A threonine on a helix of the target, a TetR family transcription regulator from Lactobacillaceae, sits where a loop and a helix of a 70-residue minibinder come together. What does the surface around it ask of a partner? Every structure and every effect on binding described here is a computational prediction, not a measurement.

The target: MRKDAQINQQKILTAARQLFAARSIETVSMKDIATAAGIGPGTLYRHYAHKSTLCLALVTDRVATFIKTNQVYLTTTSVGAAARFDHVIGEYLAIREHNMALLMNVEAGEPGRRQFYQSELYQQLCDLLTQLVRDLKPTLSKPACEFQADMLIAMLKGTSYAFQRQWRGRSQSELLAQLHALMVTE

The starting binder: MKIEFFDYSNENPTPEDVIKFLMAGASSREEAEEFLKRYAEKHGKKSPYTLPEVADLVLELAEENKKKRQ

Modelled complex:
Amino acid sequence: MRKDAQINQQKILTAARQLFAARSIETVSMKDIATAAGIGPGTLYRHYAHKSTLCLALVTDRVATFIKTNQVYLTTTSVGAAARFDHVIGEYLAIREHNMALLMNVEAGEPGRRQFYQSELYQQLCDLLTQLVRDLKPTLSKPACEFQADMLIAMLKGTSYAFQRQWRGRSQSELLAQLHALMVTE
Amino acid sequence: MKIEFFDYSNENPTPEDVIKFLMAGASSREEAEEFLKRYAEKHGKKSPYTLPEVADLVLELAEENKKKRQ
Repeated sequence: MRKDAQINQQKILTAARQLFAARSIETVSMKDIATAAGIGPGTLYRHYAHKSTLCLALVTDRVATFIKTNQVYLTTTSVGAAARFDHVIGEYLAIREHNMALLMNVEAGEPGRRQFYQSELYQQLCDLLTQLVRDLKPTLSKPACEFQADMLIAMLKGTSYAFQRQWRGRSQSELLAQLHALMVTE
Repeated sequence: MKIEFFDYSNENPTPEDVIKFLMAGASSREEAEEFLKRYAEKHGKKSPYTLPEVADLVLELAEENKKKRQ
């Protein structure tokens, strides 16, 4: 039983990745995914209630790996806090760039949005960025660092990120430099 | 100078991708290569890796380095 569910989950994720790579996510239906995965629609819905929860599943390992590796980085690095900020935020911008469509679908759609914000994954992201701010601003209270971490996440949500990249035409390097200037103070 | 960041959308990184990632995290190339070899042998792992495995190997390297300083 657990083995069969894992096989179906992998078929679903593989089919979704292929379809989303070939077409915009908005044009791909859950029926299209079930057909490409070679499973019935009922089986698909038992794994993923909505396209937004499927989009979340597709980025989960990517975001989790980013968080875990940077948690280790922050505890083992010898570089100063400003360089730590640039490293972590630079990788976060890369996450937003490479997963923009998936993350926008999570952020725009229920139940995926609620599932994400209520997840251990999201709490771990908040904790990582809180620690980054604590390193940068050691006299600031932990709740104030948490607020600034929340604002970093908010500033880089899909629509805000897309606006900066697509309408303002700012490169990822320019965005990193501006976020550095905003957050890394004397 | 251009800063290279790990591509977390690459769900099956090659050994070279992992080595470059470990080097960005302050390991020398030689240290990263030696560690990855030991990790692969210890866990019976062959390329390509997965993203969860990359997170696990990074943690394991950090634990090894902590023990060396004790």

That threonine is the target's Thr65. The binder's third helix runs across it, while a loop near the binder's amino terminus lays Tyr8 beside it and pairs Glu11 with the target's Arg17 and Arg62. Every swap is in the binder, and each mutant is built from and compared with the incumbent, the best design so far.

## Phe6 and Tyr8

With tyrosine in place of Phe6 and glutamate in place of Tyr8, which better describes the mutant: a stronger binder than the start, or a weaker one? A weaker one, by prediction.

In the loop, Phe6 only grazes the target's Glu91. Tyr8 rests against the target's Arg62, Thr65, Phe66, Glu91 and Ile95, and hydrogen-bonds to Thr69 and Glu91. The mutant cannot be placed reliably. Losing Tyr8 is the likelier cause, though a double swap cannot establish that.

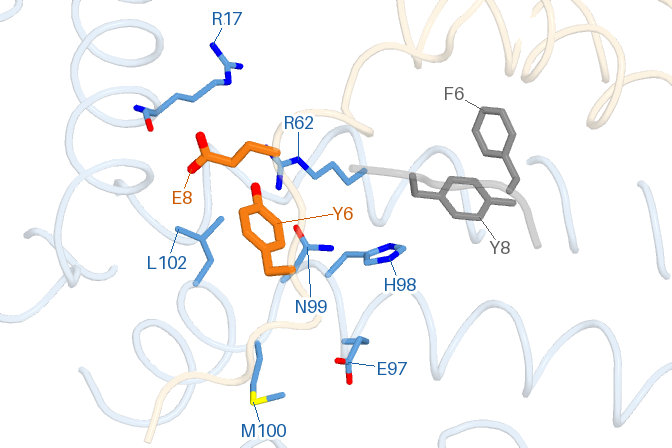
Glutamate in place of Tyr8 and tyrosine in place of Phe6, laid onto the earlier pose, with old side chains gray, new ones orange, and target residues including Arg62 and His98 blue. Throughout, dashed lines are the polar contacts of just the one model drawn; the text counts only contacts that most of the models share.

## Tyr8 alone

Is the mutant with only glutamate in place of Tyr8 a stronger or weaker binder than the incumbent? Weaker, the prediction says.

Again no dependable pose emerges. A charged carboxylate is probably a poor substitute for a ring lying against the target's nonpolar Phe66 and Ile95, and the target's Glu91 may repel it.

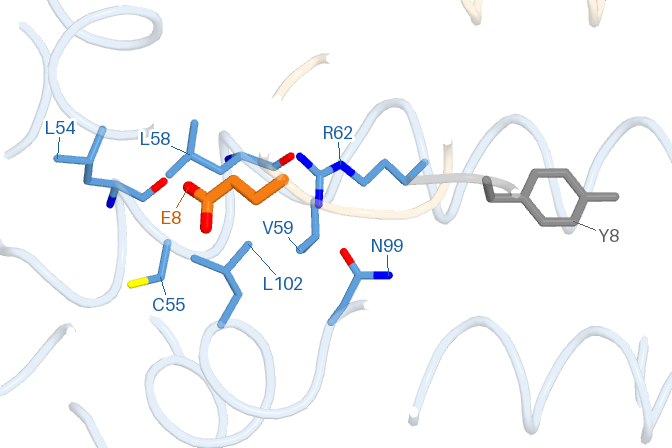
Glutamate in place of Tyr8, laid onto the earlier pose, with the target's Leu58, Arg62 and Asn99.

## Pro52

Would you expect serine in place of Pro52 to help this binder engage the target? No, it is predicted to hinder engagement.

Pro52, in the third helix, leans on the target's Asp61. Its rigid ring may supply both contact and local shape, but the mutant's placement is too uncertain to tell.

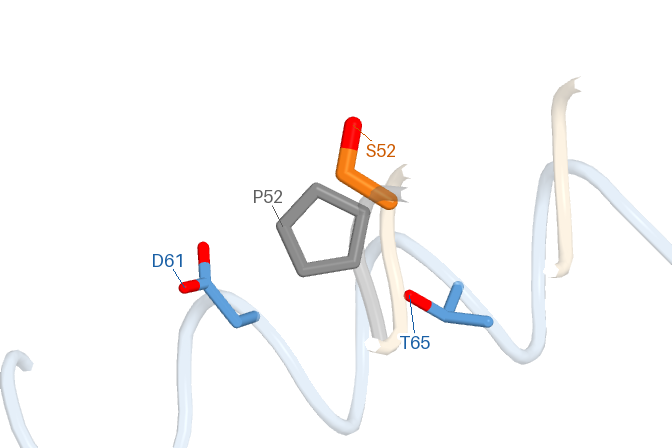
Serine in place of Pro52, with the target's Asp61 and Thr65.

## Gly25

Can phenylalanine in place of Gly25 be regarded as beneficial for engagement? Yes, it is computed to be beneficial, and this mutant becomes the incumbent.

Glycine, in the first helix, makes no lasting contact. The new ring reaches the target's Thr69, Val72 and Tyr73. Covering that largely nonpolar patch seems to outweigh a lost contact between the binder's Val54 and the target's Thr65.

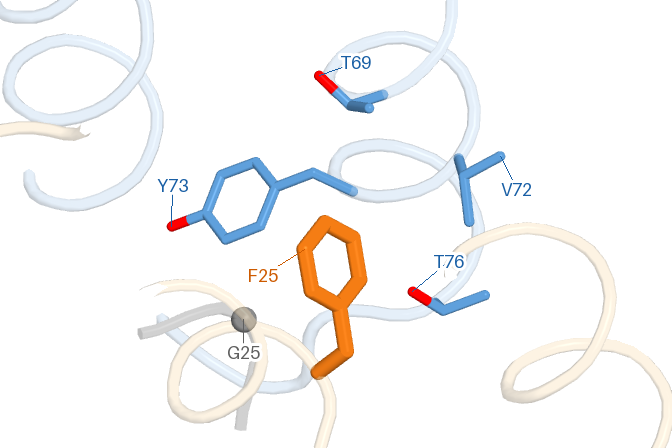
Phenylalanine in place of Gly25, with the target's Thr69, Val72, Tyr73 and Thr76.

## Phe5 and Ser9

What should we expect from leucine in place of Phe5 and glutamate in place of Ser9? Predicted binding is comparable, so the incumbent stays.

Leucine meets the target's Gly90 and Glu91, as phenylalanine does. Further along the loop, glutamate keeps serine's contact with the target's Arg62, adds a salt bridge to it, touches His98 and hydrogen-bonds to Asn99. Other contacts come and go, including a lost hydrogen bond from the binder's Asp7 to the target's His98, so gains and losses may cancel.

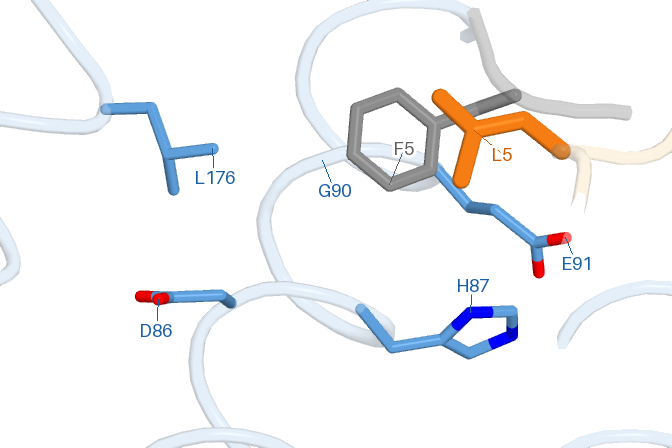
Leucine in place of Phe5, with the target's His87, Gly90 and Glu91.

## Phe5 and Glu11

Which better describes the mutant with lysine in place of Phe5 and aspartate in place of Glu11: stronger than the incumbent, or weaker? A stronger binder, as modelled, and both swaps carry forward.

Lysine only skims the target's Gly90 and Glu91, while aspartate keeps the salt bridges to the target's Arg17 and Arg62. The binder's Ile3 trades the target's Leu176 for Tyr73. A shorter acid may hold those bridges with less loss of freedom, but neither swap can be credited alone.

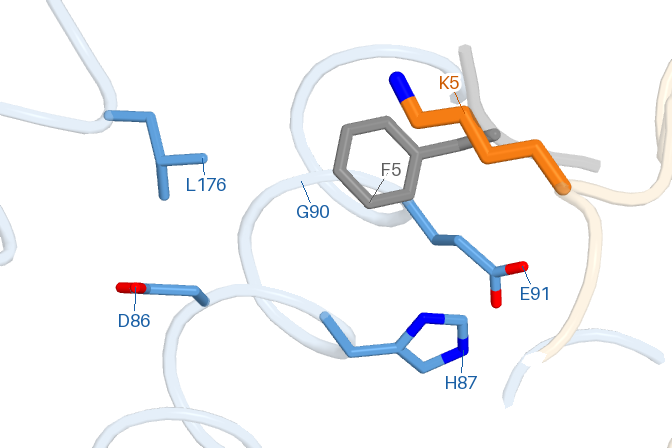
Lysine in place of Phe5, with the target's Asp86, Gly90 and Glu91.

## Asp7

Does threonine in place of Asp7 make a stronger or weaker binder? Weaker, according to the prediction.

Threonine settles against the target's His98, which aspartate hardly reaches. Next door in the loop, Tyr8 gains contacts with the target's Arg62 and Asn99 but loses its hydrogen bond to Thr69, and the binder's Ile3 leaves the target's Tyr73. These mixed changes offer no clear explanation.

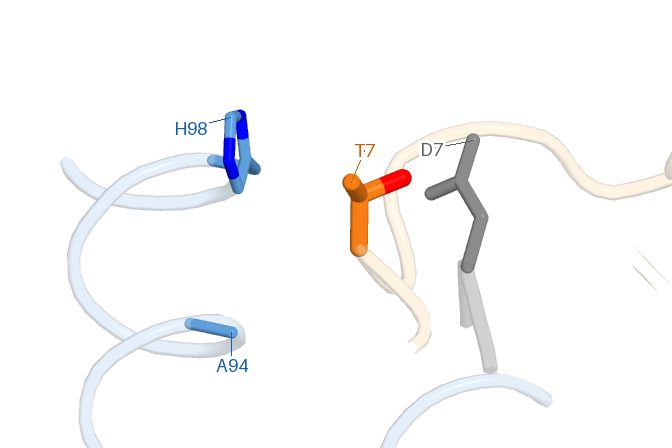
Threonine in place of Asp7, with the target's Ala94 and His98.

## Val58

Would you expect leucine in place of Val58 to help engagement? No, it is predicted to hinder it severely.

Both side chains reach from the third helix to the target's Thr69 and Val72, but with leucine the binder shifts position. The fit is probably too close for a longer side chain.

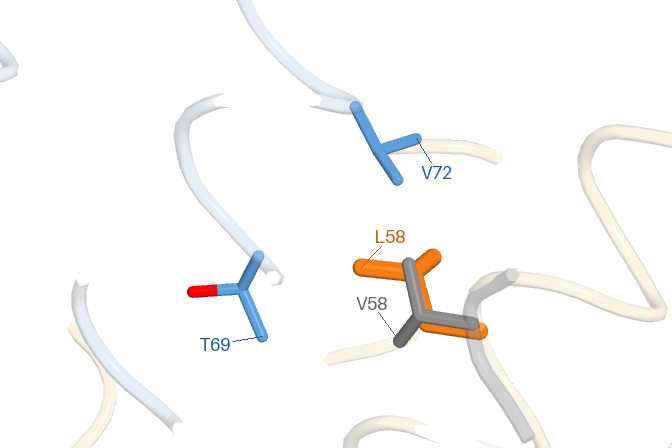
Leucine in place of Val58, with the target's Thr69 and Val72.

## Ala24

Can we count isoleucine in place of Ala24 as beneficial? Yes, modelled binding improves, and the swap joins the incumbent.

Alanine has no stable contact from the first helix, whereas isoleucine reaches the target's Tyr73, plausibly extending the nonpolar cover beside the binder's Phe25. The binder's Ile3 gives up that tyrosine, and its Asp7 regains a hydrogen bond to the target's His98.

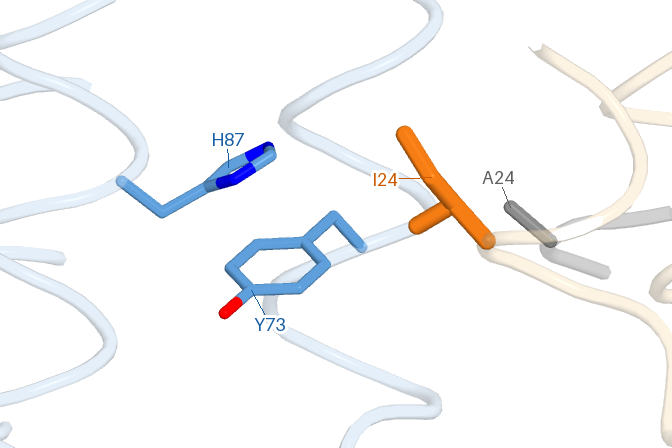
Isoleucine in place of Ala24, with the target's Tyr73 and His87.

## Tyr8 and Asp11

What is the expected outcome of phenylalanine in place of Tyr8 and proline in place of Asp11? Predicted binding is greatly impaired.

Phenylalanine keeps the ring's packing but lacks the hydroxyl to hydrogen-bond with the target's Thr69 and Glu91. Proline abandons the salt bridges to the target's Arg17 and Arg62, and the binder moves. Either loss could be responsible.

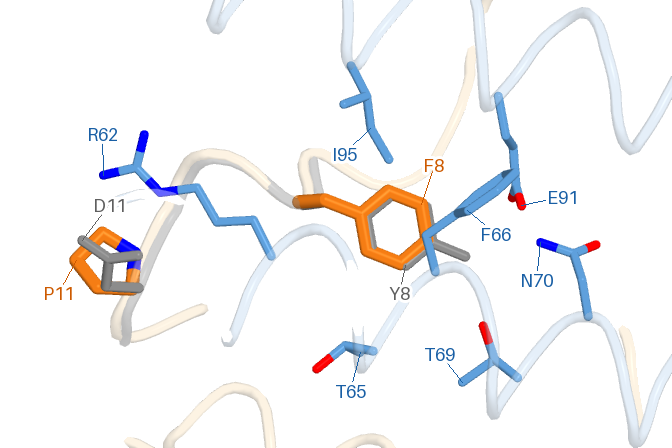
Phenylalanine in place of Tyr8 and proline in place of Asp11, with the target's Arg62, Phe66, Thr69 and Glu91.

## Leu51

With glutamine in place of Leu51, which description fits: a stronger binder than the incumbent, or a weaker one? A far weaker one, by prediction.

Leucine, in the third helix, lies against the target's Arg62 and Thr65. Glutamine keeps the backbone hydrogen bond to Thr65 and even adds a hydrogen bond there, but trades Arg62 for the target's Asp61. The new bond apparently cannot repay the loss of nonpolar packing and the cost of taking an amide out of water.

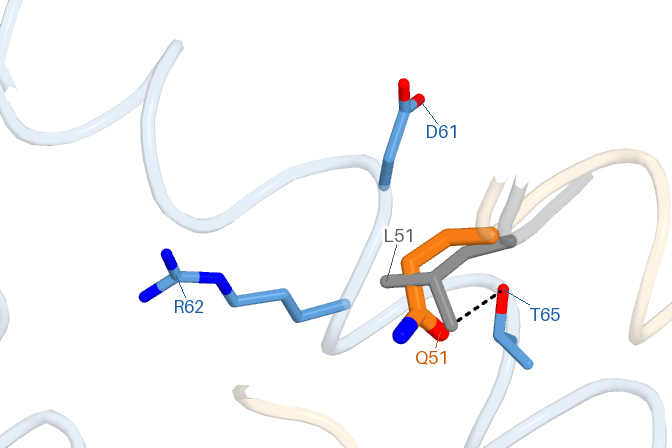
Glutamine in place of Leu51, with the target's Asp61, Arg62 and Thr65.

## Phe21

Is the mutant with leucine in place of Phe21 stronger or weaker? Stronger in computed binding, and it takes over as the incumbent.

Phenylalanine, in the first helix, presses on the target's Thr69, while leucine merely brushes it. The binder's Tyr8 and Phe25 now pack against that threonine, although hydrogen bonds from its Tyr8 and Asp7 disappear. The smaller side chain may give the neighbouring rings room to settle.

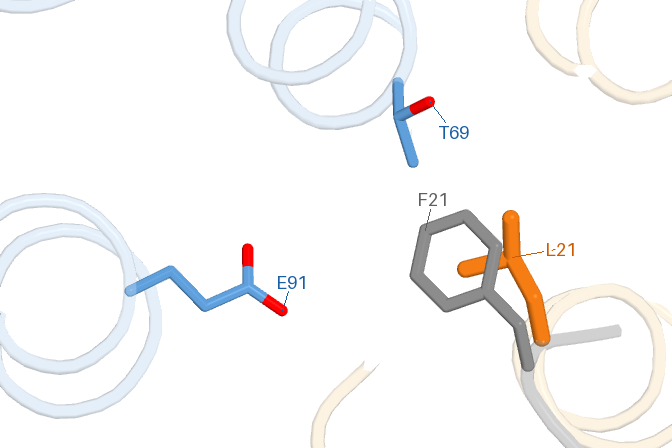
Leucine in place of Phe21, with the target's Thr69 and Glu91.

## Tyr8 again

Would you expect methionine in place of Tyr8 to help? No, it is predicted to hinder engagement badly.

Tyrosine here nestles among the target's Thr65, Phe66, Thr69, Glu91 and Ile95, and with methionine no trustworthy pose is found. Being nonpolar seems insufficient: the site probably wants a broad, rigid ring.

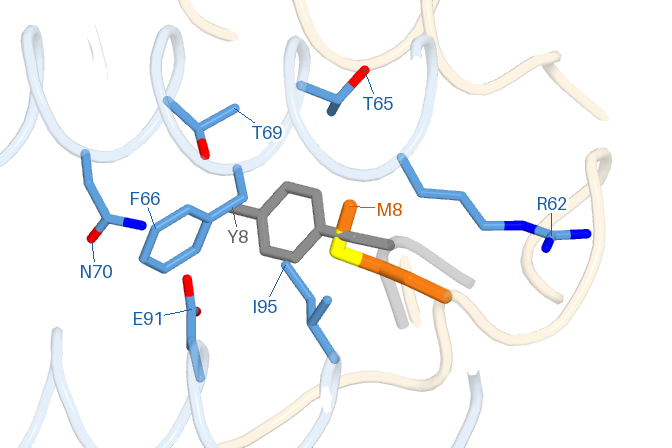
Methionine in place of Tyr8, with the target's Thr65, Phe66, Glu91 and Ile95.

## Ala55

Can leucine in place of Ala55 be regarded as beneficial? No, it is computed to be highly detrimental.

Alanine's methyl group tucks against the target's Thr65 and Lys68, and leucine keeps only Lys68. The third helix likely passes too near the target here to accept the bulk.

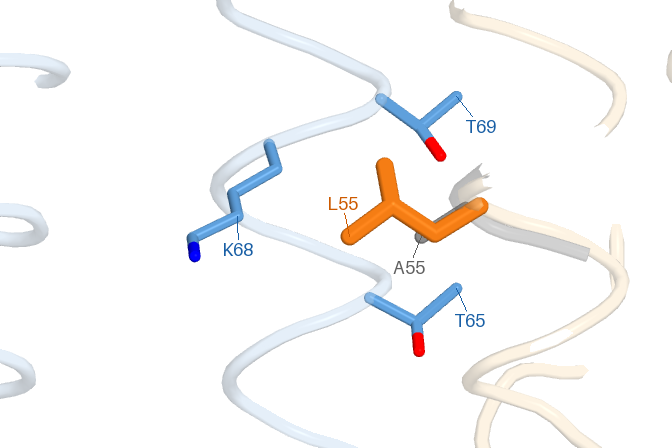
Leucine in place of Ala55, with the target's Thr65, Lys68 and Thr69.

## Asp7 and Val58

How should binding respond to asparagine in place of Asp7 and alanine in place of Val58? It is expected to be impaired.

Asparagine, like aspartate, scarcely meets the target's His98. Alanine all but loses valine's contact with the target's Thr69 and Val72, and the binder's Phe25 also leaves Thr69. A gap under the third helix is a plausible cause, though the loop's lost charge could contribute.

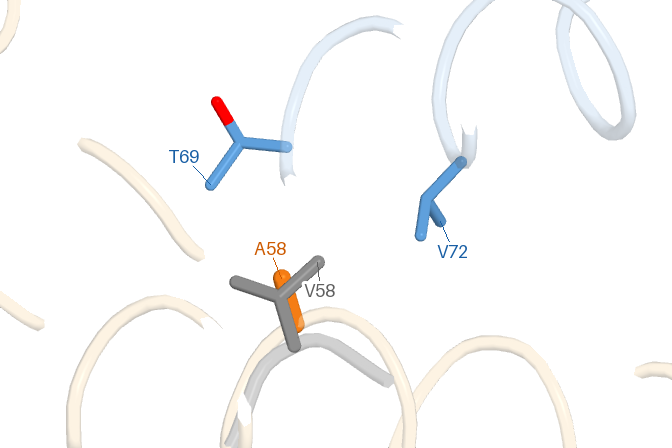
Alanine in place of Val58, with the target's Thr69 and Val72.

## Leu59

Which better describes the mutant with phenylalanine in place of Leu59: stronger or weaker? Neither; it is predicted to bind equivalently, and the incumbent stays.

Leucine rests on the target's Val72, which the ring only just reaches. This third-helix contact may be peripheral enough to loosen at little cost.

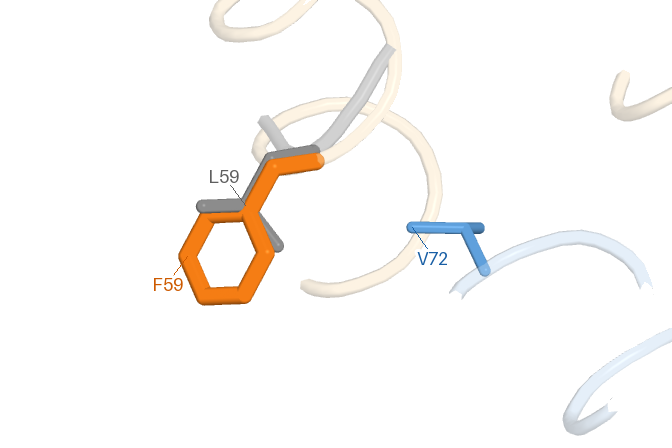
Phenylalanine in place of Leu59, with the target's Val72.

## Ala55 and Val58

Is the binder stronger or weaker with aspartate in place of Ala55 and methionine in place of Val58? Much weaker, as modelled.

The original pair fits against the target's Thr65, Lys68, Thr69 and Val72, whereas the mutant finds no convincing placement. Crowding would agree with the leucine swaps at both positions, and burying a charge may add to it, but the effects cannot be separated.

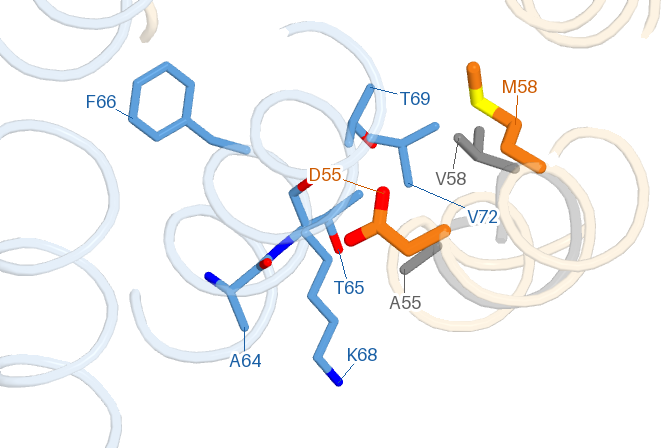
Aspartate in place of Ala55 and methionine in place of Val58, laid onto the earlier pose, with the target's Thr65, Lys68, Thr69 and Val72.

## Asp11 alone

Would you expect proline in place of Asp11, by itself, to help engagement? No, the prediction is a large setback.

The salt bridges to the target's Arg17 and Arg62 vanish, and proline finds no steady partner. The binder's Tyr8 regains its hydrogen bonds without rescuing the mutant, while its Phe25 slips off the target's Thr69. The charge pairing probably matters, although proline may also distort the loop.

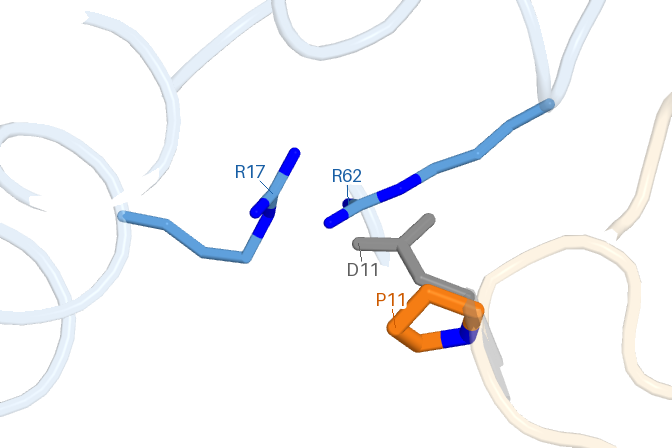
Proline in place of Asp11, with the target's Arg17 and Arg62.

## What the target wants

The best design has lysine in place of Phe5, aspartate in place of Glu11, leucine in place of Phe21, isoleucine in place of Ala24 and phenylalanine in place of Gly25. It is predicted to bind far better than the start, with a confidently modelled interface.

Its sequence: MKIEKFDYSNDNPTPEDVIKLLMIFASSREEAEEFLKRYAEKHGKKSPYTLPEVADLVLELAEENKKKRQ

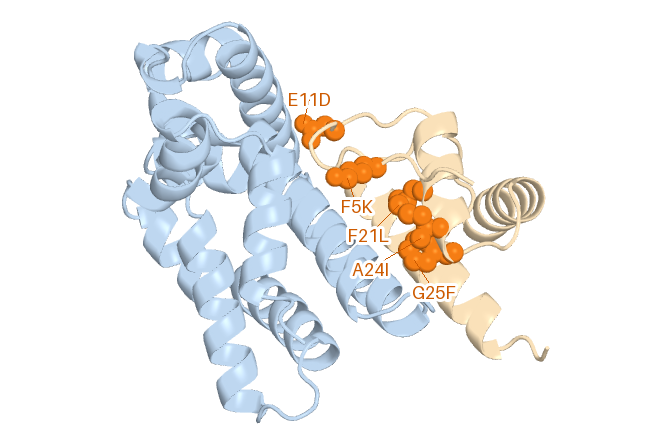
The whole final complex, with the target pale blue, the binder pale orange, and side chains that differ from the start as orange spheres.

So what do the predictions favor? In the binder's loop, they favor tyrosine at position 8, against the target's Phe66 and Ile95, and an acid at 11, facing the target's Arg17 and Arg62. In the first helix, they favor large nonpolar side chains at 24 and 25 around the target's Tyr73, with leucine rather than phenylalanine at 21. Along the third helix, they favor the close fit of Leu51, Pro52, Ala55 and Val58, with more latitude at 59.

They argue against removing the ring at 8, putting proline at 11, placing polar side chains at 51 or 52, and adding bulk at 55 or 58. Extra size is favored where it reaches uncovered target surface, and disfavored where the helices already meet closely.